# Substitutions in a nanobody against a DUF4252 protein

An aspartate in a loop just ahead of the target's last strand is the landmark of this site, meeting both a lysine and a serine of the starting nanobody. The target is a DUF4252 domain-containing protein from Cytophagales.

Target sequence: MKKLFPIFLMFWLITLSSFESESVNYEQITFDFFVSDILATDFKNVTSFEFKGKTENSYATLGKFKFCLSPEEKLGTIIESAIKGVKSNEKRIEFKDIEGLKITDFQRSKSDRLFVYPSLHVADNHYVFLLFRNKEQAIKYVFELTPEGDILRSCKLD

Starting nanobody: QVQLVESGGGLVQAGGSLRLSCAASRRTSSISAMAWFRQAPGKEREFVAKISWYGGITTYGDSVKGRFTISRDKGKNTVYLQMDSLKPEDTAVYYCAAYTVPVSNSFEPYETYWGQGTQVTVSS

The two are predicted to dock like this:
């Protein structure tokens, strides 16, 4: 009885550690990149936006887009086909108060809103879409990430 | 454009430790990862360590695994290299690198920026 307990505890601890070290949260990485870098570049005067704190469970609200790779139209077509079948559990996105930026839940206002879509695994890389919208415009982004979570490429979609 | 400033190099005895720092400016480019490379006289530049900026995933060159630790402070835009159990063969100029990803209307690849380097000398 005592000999088995230490063995089970060791296995359980090893399994948890391995699982945590191998997990990459592509949506969280992309959210953090958007907040830290894209807002400063594309939306200098934005000091607040609404975000529900979770990823979307499908691509239904993203809408139509044209991929930004004209010579790589196969990749765009493959990705567009892949998103049609996505059904995903909502994944929590962690964020803290950021100086000069207020992120709140959805309200009845016409404020800027951020949507974070579930990641896609296509070939060796991962793809995350974002939608940032208000009543005047909707800007869509795609980010290509390595398995390790390095952002390789990004673009605004039309 | 990103500007990188390394610091923390110097002379240390074998078995000793040093900590390198590299501060990045956040001008117009978005950092995706930062890395350390080194170059000894007469040799090719060698990969030392890399850290994914937002994910925090680290990768090490075989010659430094278990002795060196890369870390970052996102708030200070700074990457660190803790070097322990230093050997004379670790003597080199250490270069900081930043991989940046522009956000544009085309799917452009990342760009690499380099620091000026900092000398590390490990004596017997």
């Amino acid at each position: 009885m005592k000999k088995l307990f230490p063995i089970f505890l060791m296995f359980w601890l090893i399994t948890l550690s391995s699982f945590e070290s191998e997990s990459v949260n592509y949506e969280q990485i992309t959210f953090d990149f958007f907040v830290s870098d894209i807002l400063a570049t594309d939306f200098k005067n934005v000091t607040s936006f609404e975000f529900k704190g979770k990823t979307e469970n499908s691509y239904a609200t993203l809408g139509k887009f044209k991929f930004c790779l004209s010579p790589e139209e196969k990749l765009g077509t493959i990705i567009e086909s892949a998103i049609k079948g996505v059904k995903s559990n909502e994944k929590r996105i962690e964020f803290k108060d950021i100086e000069g930026l207020k992120i709140t839940d959805f309200q009845r206002s016409k404020s800027d809103r951020l949507f974070v879509y579930p990641s896609l695994h296509v070939a060796d890389n991962h793809y995350v879409f974002l939608l940032f919208r208000n009543k005047e415009q909707a800007i869509k982004y795609v980010f290509e990430l390595t398995p390790e979570g390095d952002i390789l490429r990004s673009c605004k979609l039309d | 454009q990103v500007q990188l400033v390394e610091s923390g190099g110097g002379l240390v005895q074998a078995g000793g430790s040093l900590r390198l720092s590299c501060a990045a400016s956040r001008r117009t480019s978005s950092i995706s990862a930062m890395a350390w490379f080194r170059q000894a006289p007469g040799k090719e530049r060698e990969f030392v360590a890399k850290i994914s900026w937002y994910g925090g995933i680290t990768t090490y060159g075989d010659s430094v695994k278990g002795r060196f630790t890369i870390s970052r402070d996102k708030g200070k835009n700074t990457v660190y290299l803790q070097m322990d159990s230093l050997k004379p063969e670790d003597t080199a100029v250490y270069y900081c690198a930043a991989y940046t990803v522009p956000v544009s209307n085309s799917f452009e690849p990342y760009e690499t920026y380099w620091g000026q380097g900092t000398q590390v000398t490990v004596s017997s």

Every structure and outcome here is a computed view of the interface, with no bench measurement behind it. Numbering is sequential along each chain, not by an antibody scheme.

That aspartate is target D150. The binder's CDR1 and CDR2 face its loop and a helix carrying target F33 and D37, while CDR3 follows the target strand from L152 to K156. Each step modifies the parent sequence, meaning the best design so far.

## Step 1: R26N and F107Q

In CDR1, binder R26 forms a salt bridge with target D37 and a hydrogen bond to the S36 backbone. In CDR3, F107 lies against a target patch that includes F67, C68, L69, V142 and C155. Compared with the parent sequence, the R26N/F107Q binder shows about the same predicted affinity and is not kept.

N26 loses steady contact, Q107 hydrogen-bonds to the target C68 backbone, and the pose shifts. New polar contacts, including binder S30 to target D37, may offset the lost CDR3 packing and backbone bonds.

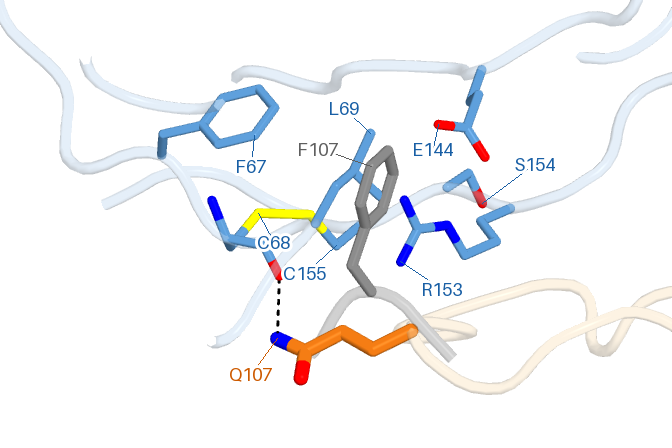
F107Q, old side chain gray and new orange, with target residues including F67, C68 and C155 in blue. Throughout, dashed lines are the polar contacts of just the one model drawn; the text follows the consensus of the predictions, so the two can differ.

## Step 2: G55Y and F107L

Binder G55 in CDR2 grazes target I29, and F107 covers the patch around target C68. When G55Y and F107L are applied, binding should weaken sharply.

The pose is different, with Y55 against target L39, A40 and L101, and L107 retaining only R153 through C155. The bulky tyrosine may drive this move, but neither substitution is tested alone.

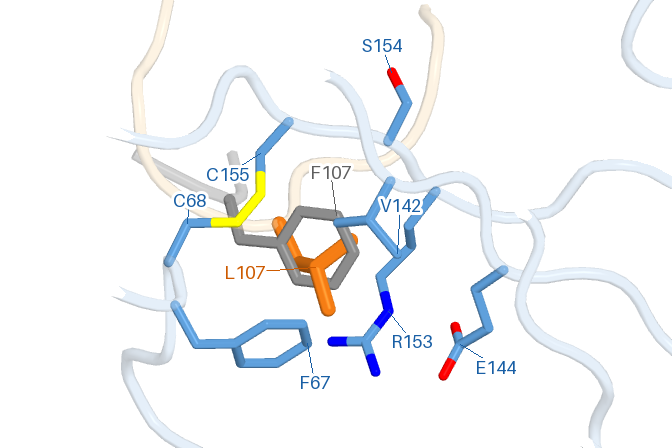
F107L beside target F67, C68, V142 and C155.

## Step 3: V101Q

Binder V101 in CDR3 rests on target I151, L152 and R153. The predicted interaction between the target and the V101Q variant suffers badly.

No reliable placement emerges. A longer, polar side chain probably fits poorly where valine offers a compact hydrophobic surface.

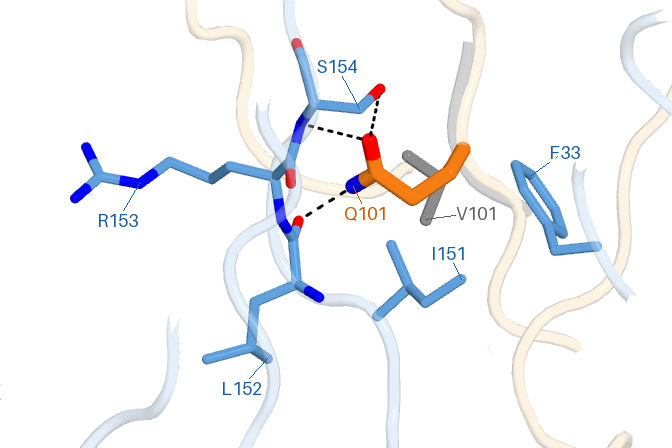
V101Q with target F33, I151, L152 and R153.

## Step 4: S52R

Binder S52 in CDR2 hydrogen-bonds to target D150 and the G149 backbone. The computed effect of S52R on binding is strongly detrimental.

The binding geometry becomes uncertain. Arginine complements an acidic loop in charge, but likely needs far more room than this close approach allows.

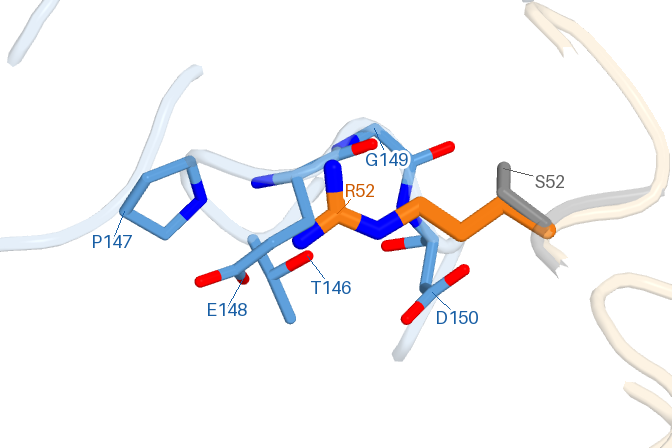
S52R overlaid on the parent pose, near target E148, G149 and D150.

## Step 5: S104L and F107W

Binder S104 in CDR3 pairs backbone to backbone with target K156, while F107 occupies the patch around target C68. Together, S104L and F107W are expected to raise affinity, and both join the parent sequence.

W107 covers nearly the same patch, L104 has no stable contact here, and binder S30 gains a hydrogen bond to target D37. The larger ring may fill the patch better, though the gain belongs to the pair.

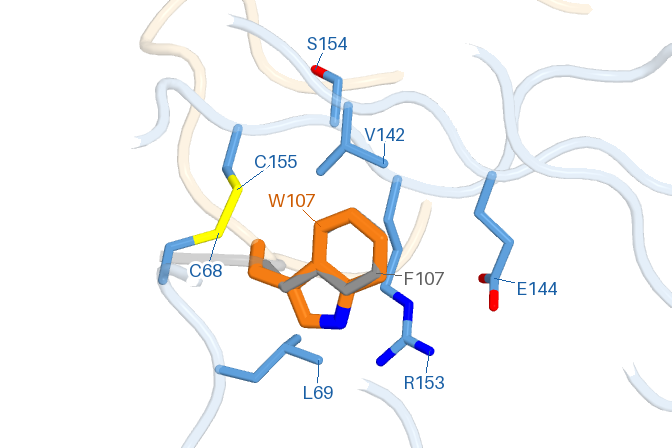
F107W among target C68, L69, V142 and R153.

## Step 6: G55S

Binder G55 makes only glancing contact with target I29. With G55S in place, the target is predicted to be engaged about as well as before, so glycine stays.

S55 hydrogen-bonds to the target E148 backbone, but the pose shifts, and binder S30 and S52 lose their bonds to target D37 and G149, respectively. Gains and losses seem to cancel.

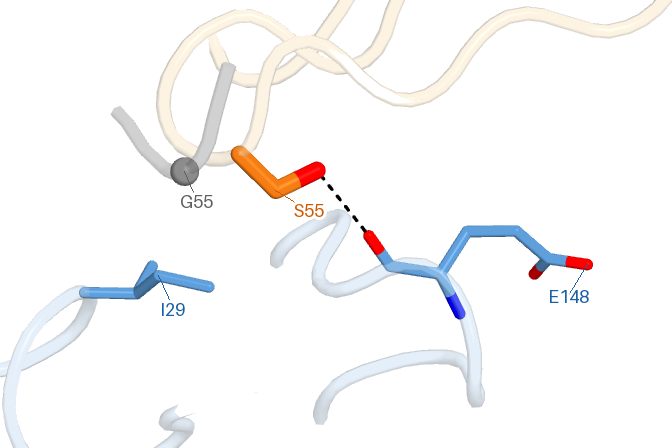
G55S with target I29 and E148.

## Step 7: S32Y and S52H

Binder S32 in CDR1 touches target I151 and hydrogen-bonds to its backbone, while S52 holds target G149 and D150. Against the parent sequence, the S32Y/S52H binder shows a large loss of predicted affinity.

The complex has no convincing arrangement. Rings in place of small hydroxyl groups plausibly crowd the target loop, and either could be responsible.

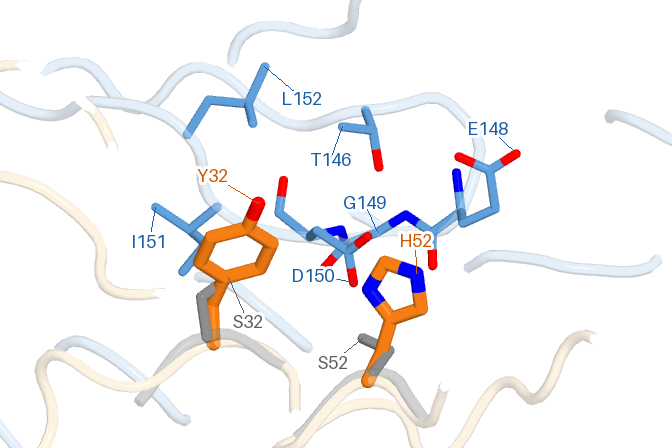
S32Y and S52H overlaid on the parent pose, near target G149, D150 and I151.

## Step 8: A33R and P109G

Binder A33 in CDR1 brushes target D150, and P109 in CDR3 lightly meets target L152 and R153. When A33R and P109G are applied, binding should weaken.

R33 does form a salt bridge with target D150, while G109 makes no lasting contact. Glycine may loosen CDR3, or the bridge may add little because binder K50 already pairs with that aspartate.

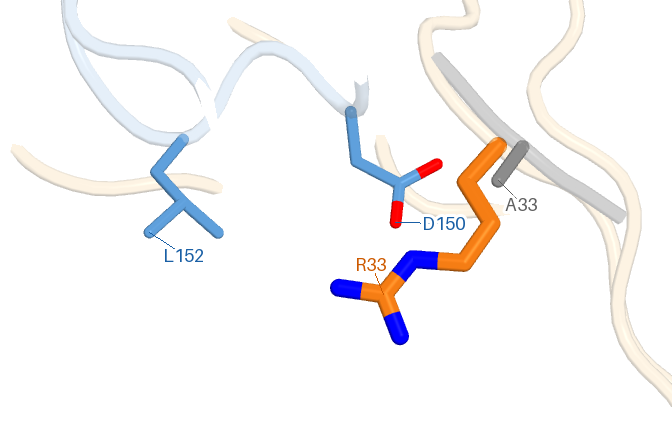
A33R beside target D150 and L152.

## Step 9: S30N

Binder S30 in CDR1 sits against target F33 and D37, hydrogen-bonding to the latter. The modelled interaction benefits from S30N, which is carried forward.

N30 still meets F33 and now bonds to D37 through its own backbone. The amide may suit the helix surface better, but such similar contacts do not clearly explain the gain.

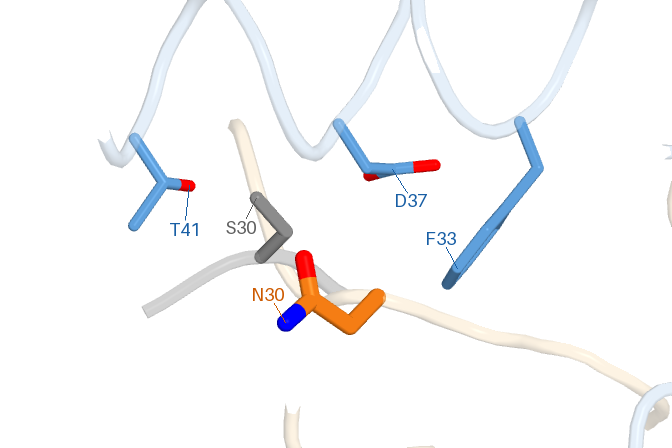
S30N with target F33, D37 and T41.

## Step 10: Y54L and N105S

Binder Y54 in CDR2 lies across target D32, F33 and S36 and hydrogen-bonds to D37. In CDR3, N105 skims target C68, C155, K156 and D158. The predicted effect of Y54L with N105S on binding is very unfavorable.

L54 retains only D32 and F33, S105 stays marginal, and binder S52 loses its bond to target G149. Losing tyrosine's reach and hydroxyl is a plausible cause, although N105S may contribute.

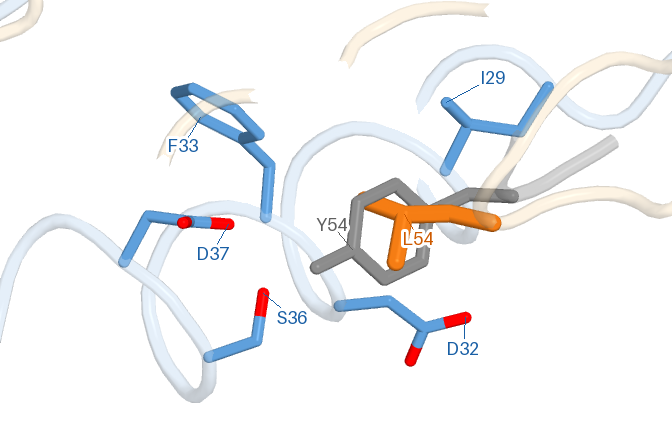
Y54L beside target D32, F33, S36 and D37.

## Step 11: S29K and I57V

Binder S29 in CDR1 just reaches target D37, and I57 in CDR2 leans on target V24 and E148. S29K and I57V are expected to increase affinity, and both enter the parent sequence.

K29 remains at the fringe of D37, V57 keeps E148, and binder V103 picks up contact with target K156. Positive charge near the acidic helix or a trimmer CDR2 might help, but their effects cannot be separated.

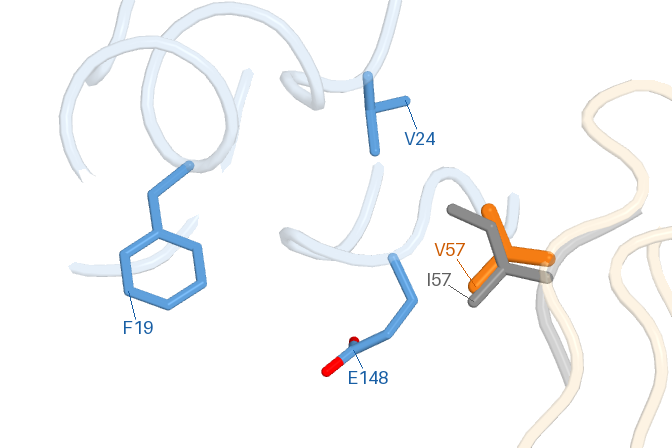
I57V with target F19, V24 and E148.

## Step 12: L104G

In the current parent sequence, binder L104 makes a backbone hydrogen bond with target K156. With L104G in place, the target should be held about equally well, and leucine is retained.

G104 makes the same bond, suggesting that this position works mainly through its backbone.

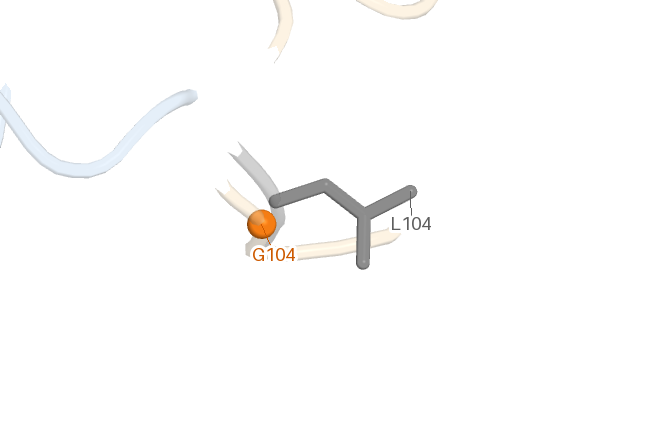
L104G, with the parent binder overlaid on the new pose.

## Step 13: K50E and S52T

In CDR2, binder K50 forms a salt bridge with target D150, and S52 bonds to D150 and G149. Relative to the parent sequence, the K50E/S52T binder shows a steep drop in computed affinity.

No dependable pose is found. Glutamate would be expected to repel D150, and threonine's extra methyl group could also crowd the loop.

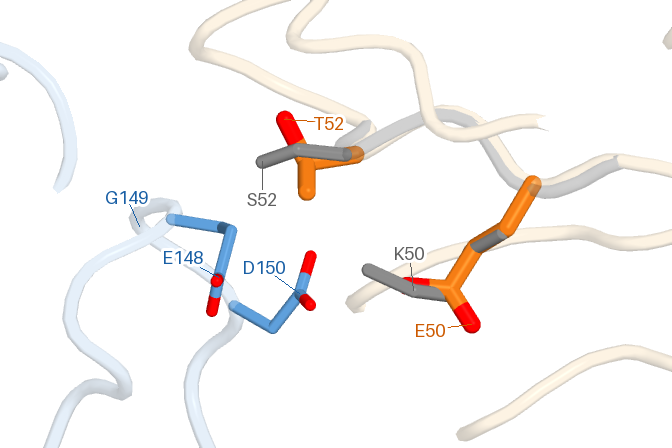
K50E and S52T overlaid on the parent pose, near target E148, G149 and D150.

## Step 14: S32N and Y54R

Binder S32 bonds to the target I151 backbone, and Y54 spans the target helix from I29 to D37. When S32N and Y54R are applied, binding should become much weaker.

The nanobody cannot be placed with confidence. Asparagine may be too long for serine's bond, or arginine may fail to replace the flat ring despite the nearby acids.

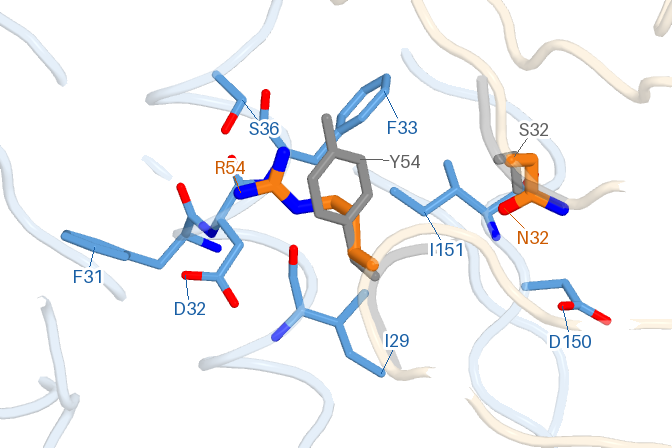
S32N and Y54R overlaid on the parent pose, near target D32, F33 and I151.

## Step 15: Y110F

Binder Y110 in CDR3 rests against target L152, and their backbones share a hydrogen bond. The predicted interaction is essentially unaffected by Y110F, so tyrosine stays.

F110 preserves both contacts, which suggests the hydroxyl is dispensable.

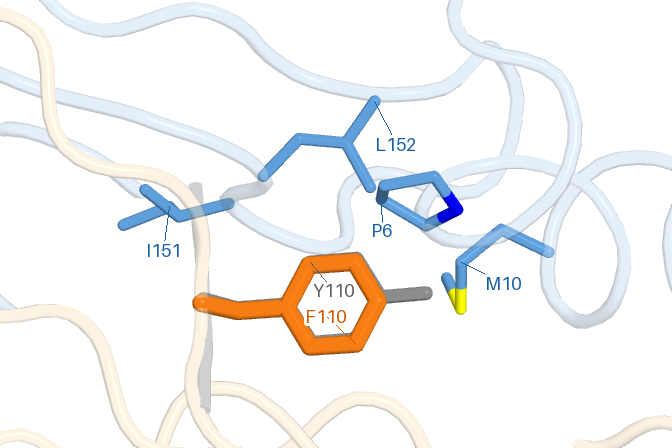
Y110F near target I151 and L152, with the parent binder overlaid on the new pose.

## Step 16: E111K

Binder E111 in CDR3 has no consistent partner on the target. The computed effect of E111K on binding is neutral, and it is not adopted.

K111 finds no partner either, probably explaining why the charge reversal is tolerated.

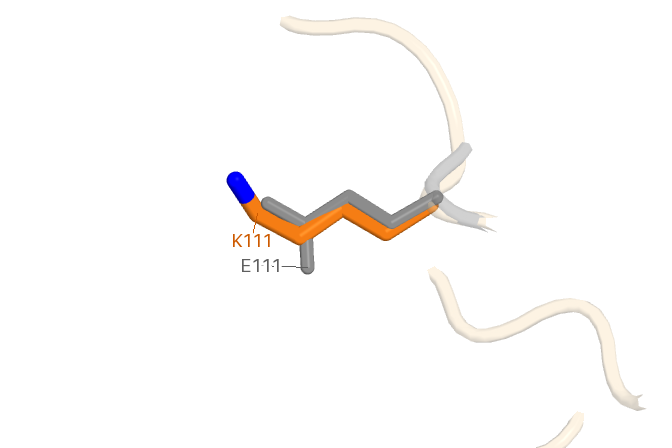
E111K, with no target residue near enough to draw.

## Step 17: P102T and P109I

The backbone of binder P102 in CDR3 hydrogen-bonds to target S154, while P109 grazes target L152 and R153. P102T and P109I are expected to lower affinity greatly.

I109 settles against R153, but T102 loses steady contact and the nanobody takes a different pose. One or both prolines may hold CDR3 in a shape that matches the strand.

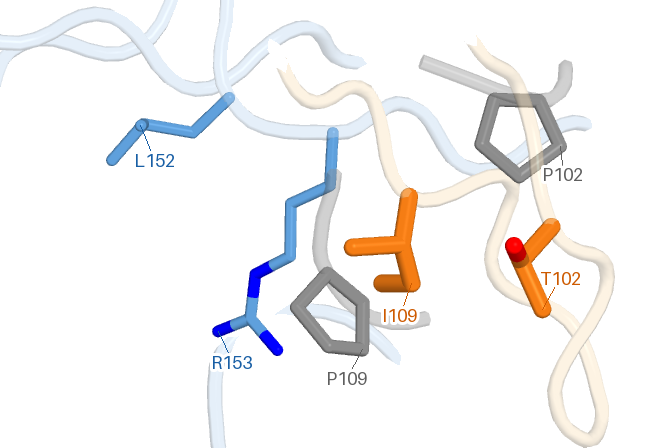
P102T and P109I with target L152 and R153.

## The resulting design

The best design carries S29K, S30N, I57V, S104L and F107W. It is predicted to bind far better than the starting nanobody, with a confidently modelled interface.

Final sequence: QVQLVESGGGLVQAGGSLRLSCAASRRTKNISAMAWFRQAPGKEREFVAKISWYGGVTTYGDSVKGRFTISRDKGKNTVYLQMDSLKPEDTAVYYCAAYTVPVLNSWEPYETYWGQGTQVTVSS

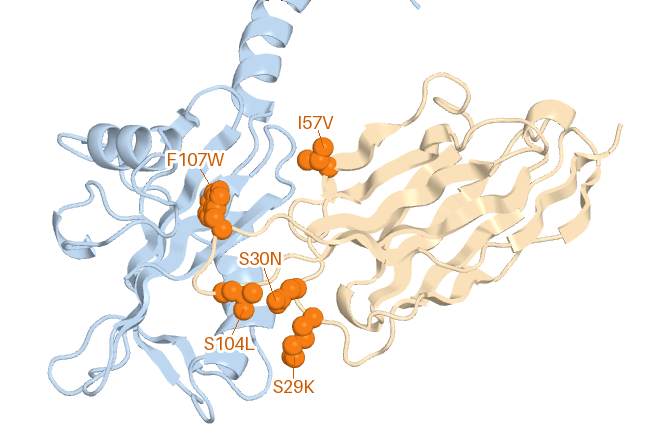
The final complex, target pale blue and binder pale orange, with side chains that differ from the start as orange spheres.

## What this target wants from a binder

At the target's D150 loop, the predictions favor positive charge at binder position 50 and small hydrogen-bonding serines at 32 and 52. Every variant that enlarges either serine fares far worse, although only S52R is tested alone. Against the target helix, they favor binder Y54, with its ring and hydroxyl, and N30. Binder K29 and V57 are supported only as a pair.

Along the target strand, the predictions favor a compact hydrophobic residue at binder 101, with backbone hydrogen bonds from 102, 104 and 110. Binder V103 adds packing but is never varied. Tryptophan at 107, introduced alongside L104, is the preferred cover for the target's C68 patch, though the neutral glutamine-containing variant suggests a ring is not essential. Binder positions 104, 110 and 111 tolerate the substitutions tried, and 55 accepts serine.

The predictions argue against bulk or negative charge facing the D150 loop, glutamine at binder 101, the G55Y/F107L pair, and combinations that remove Y54 or the CDR3 prolines. A new salt bridge or hydrogen bond does not by itself mean better predicted binding, so check what the rest of the interface gives up for it.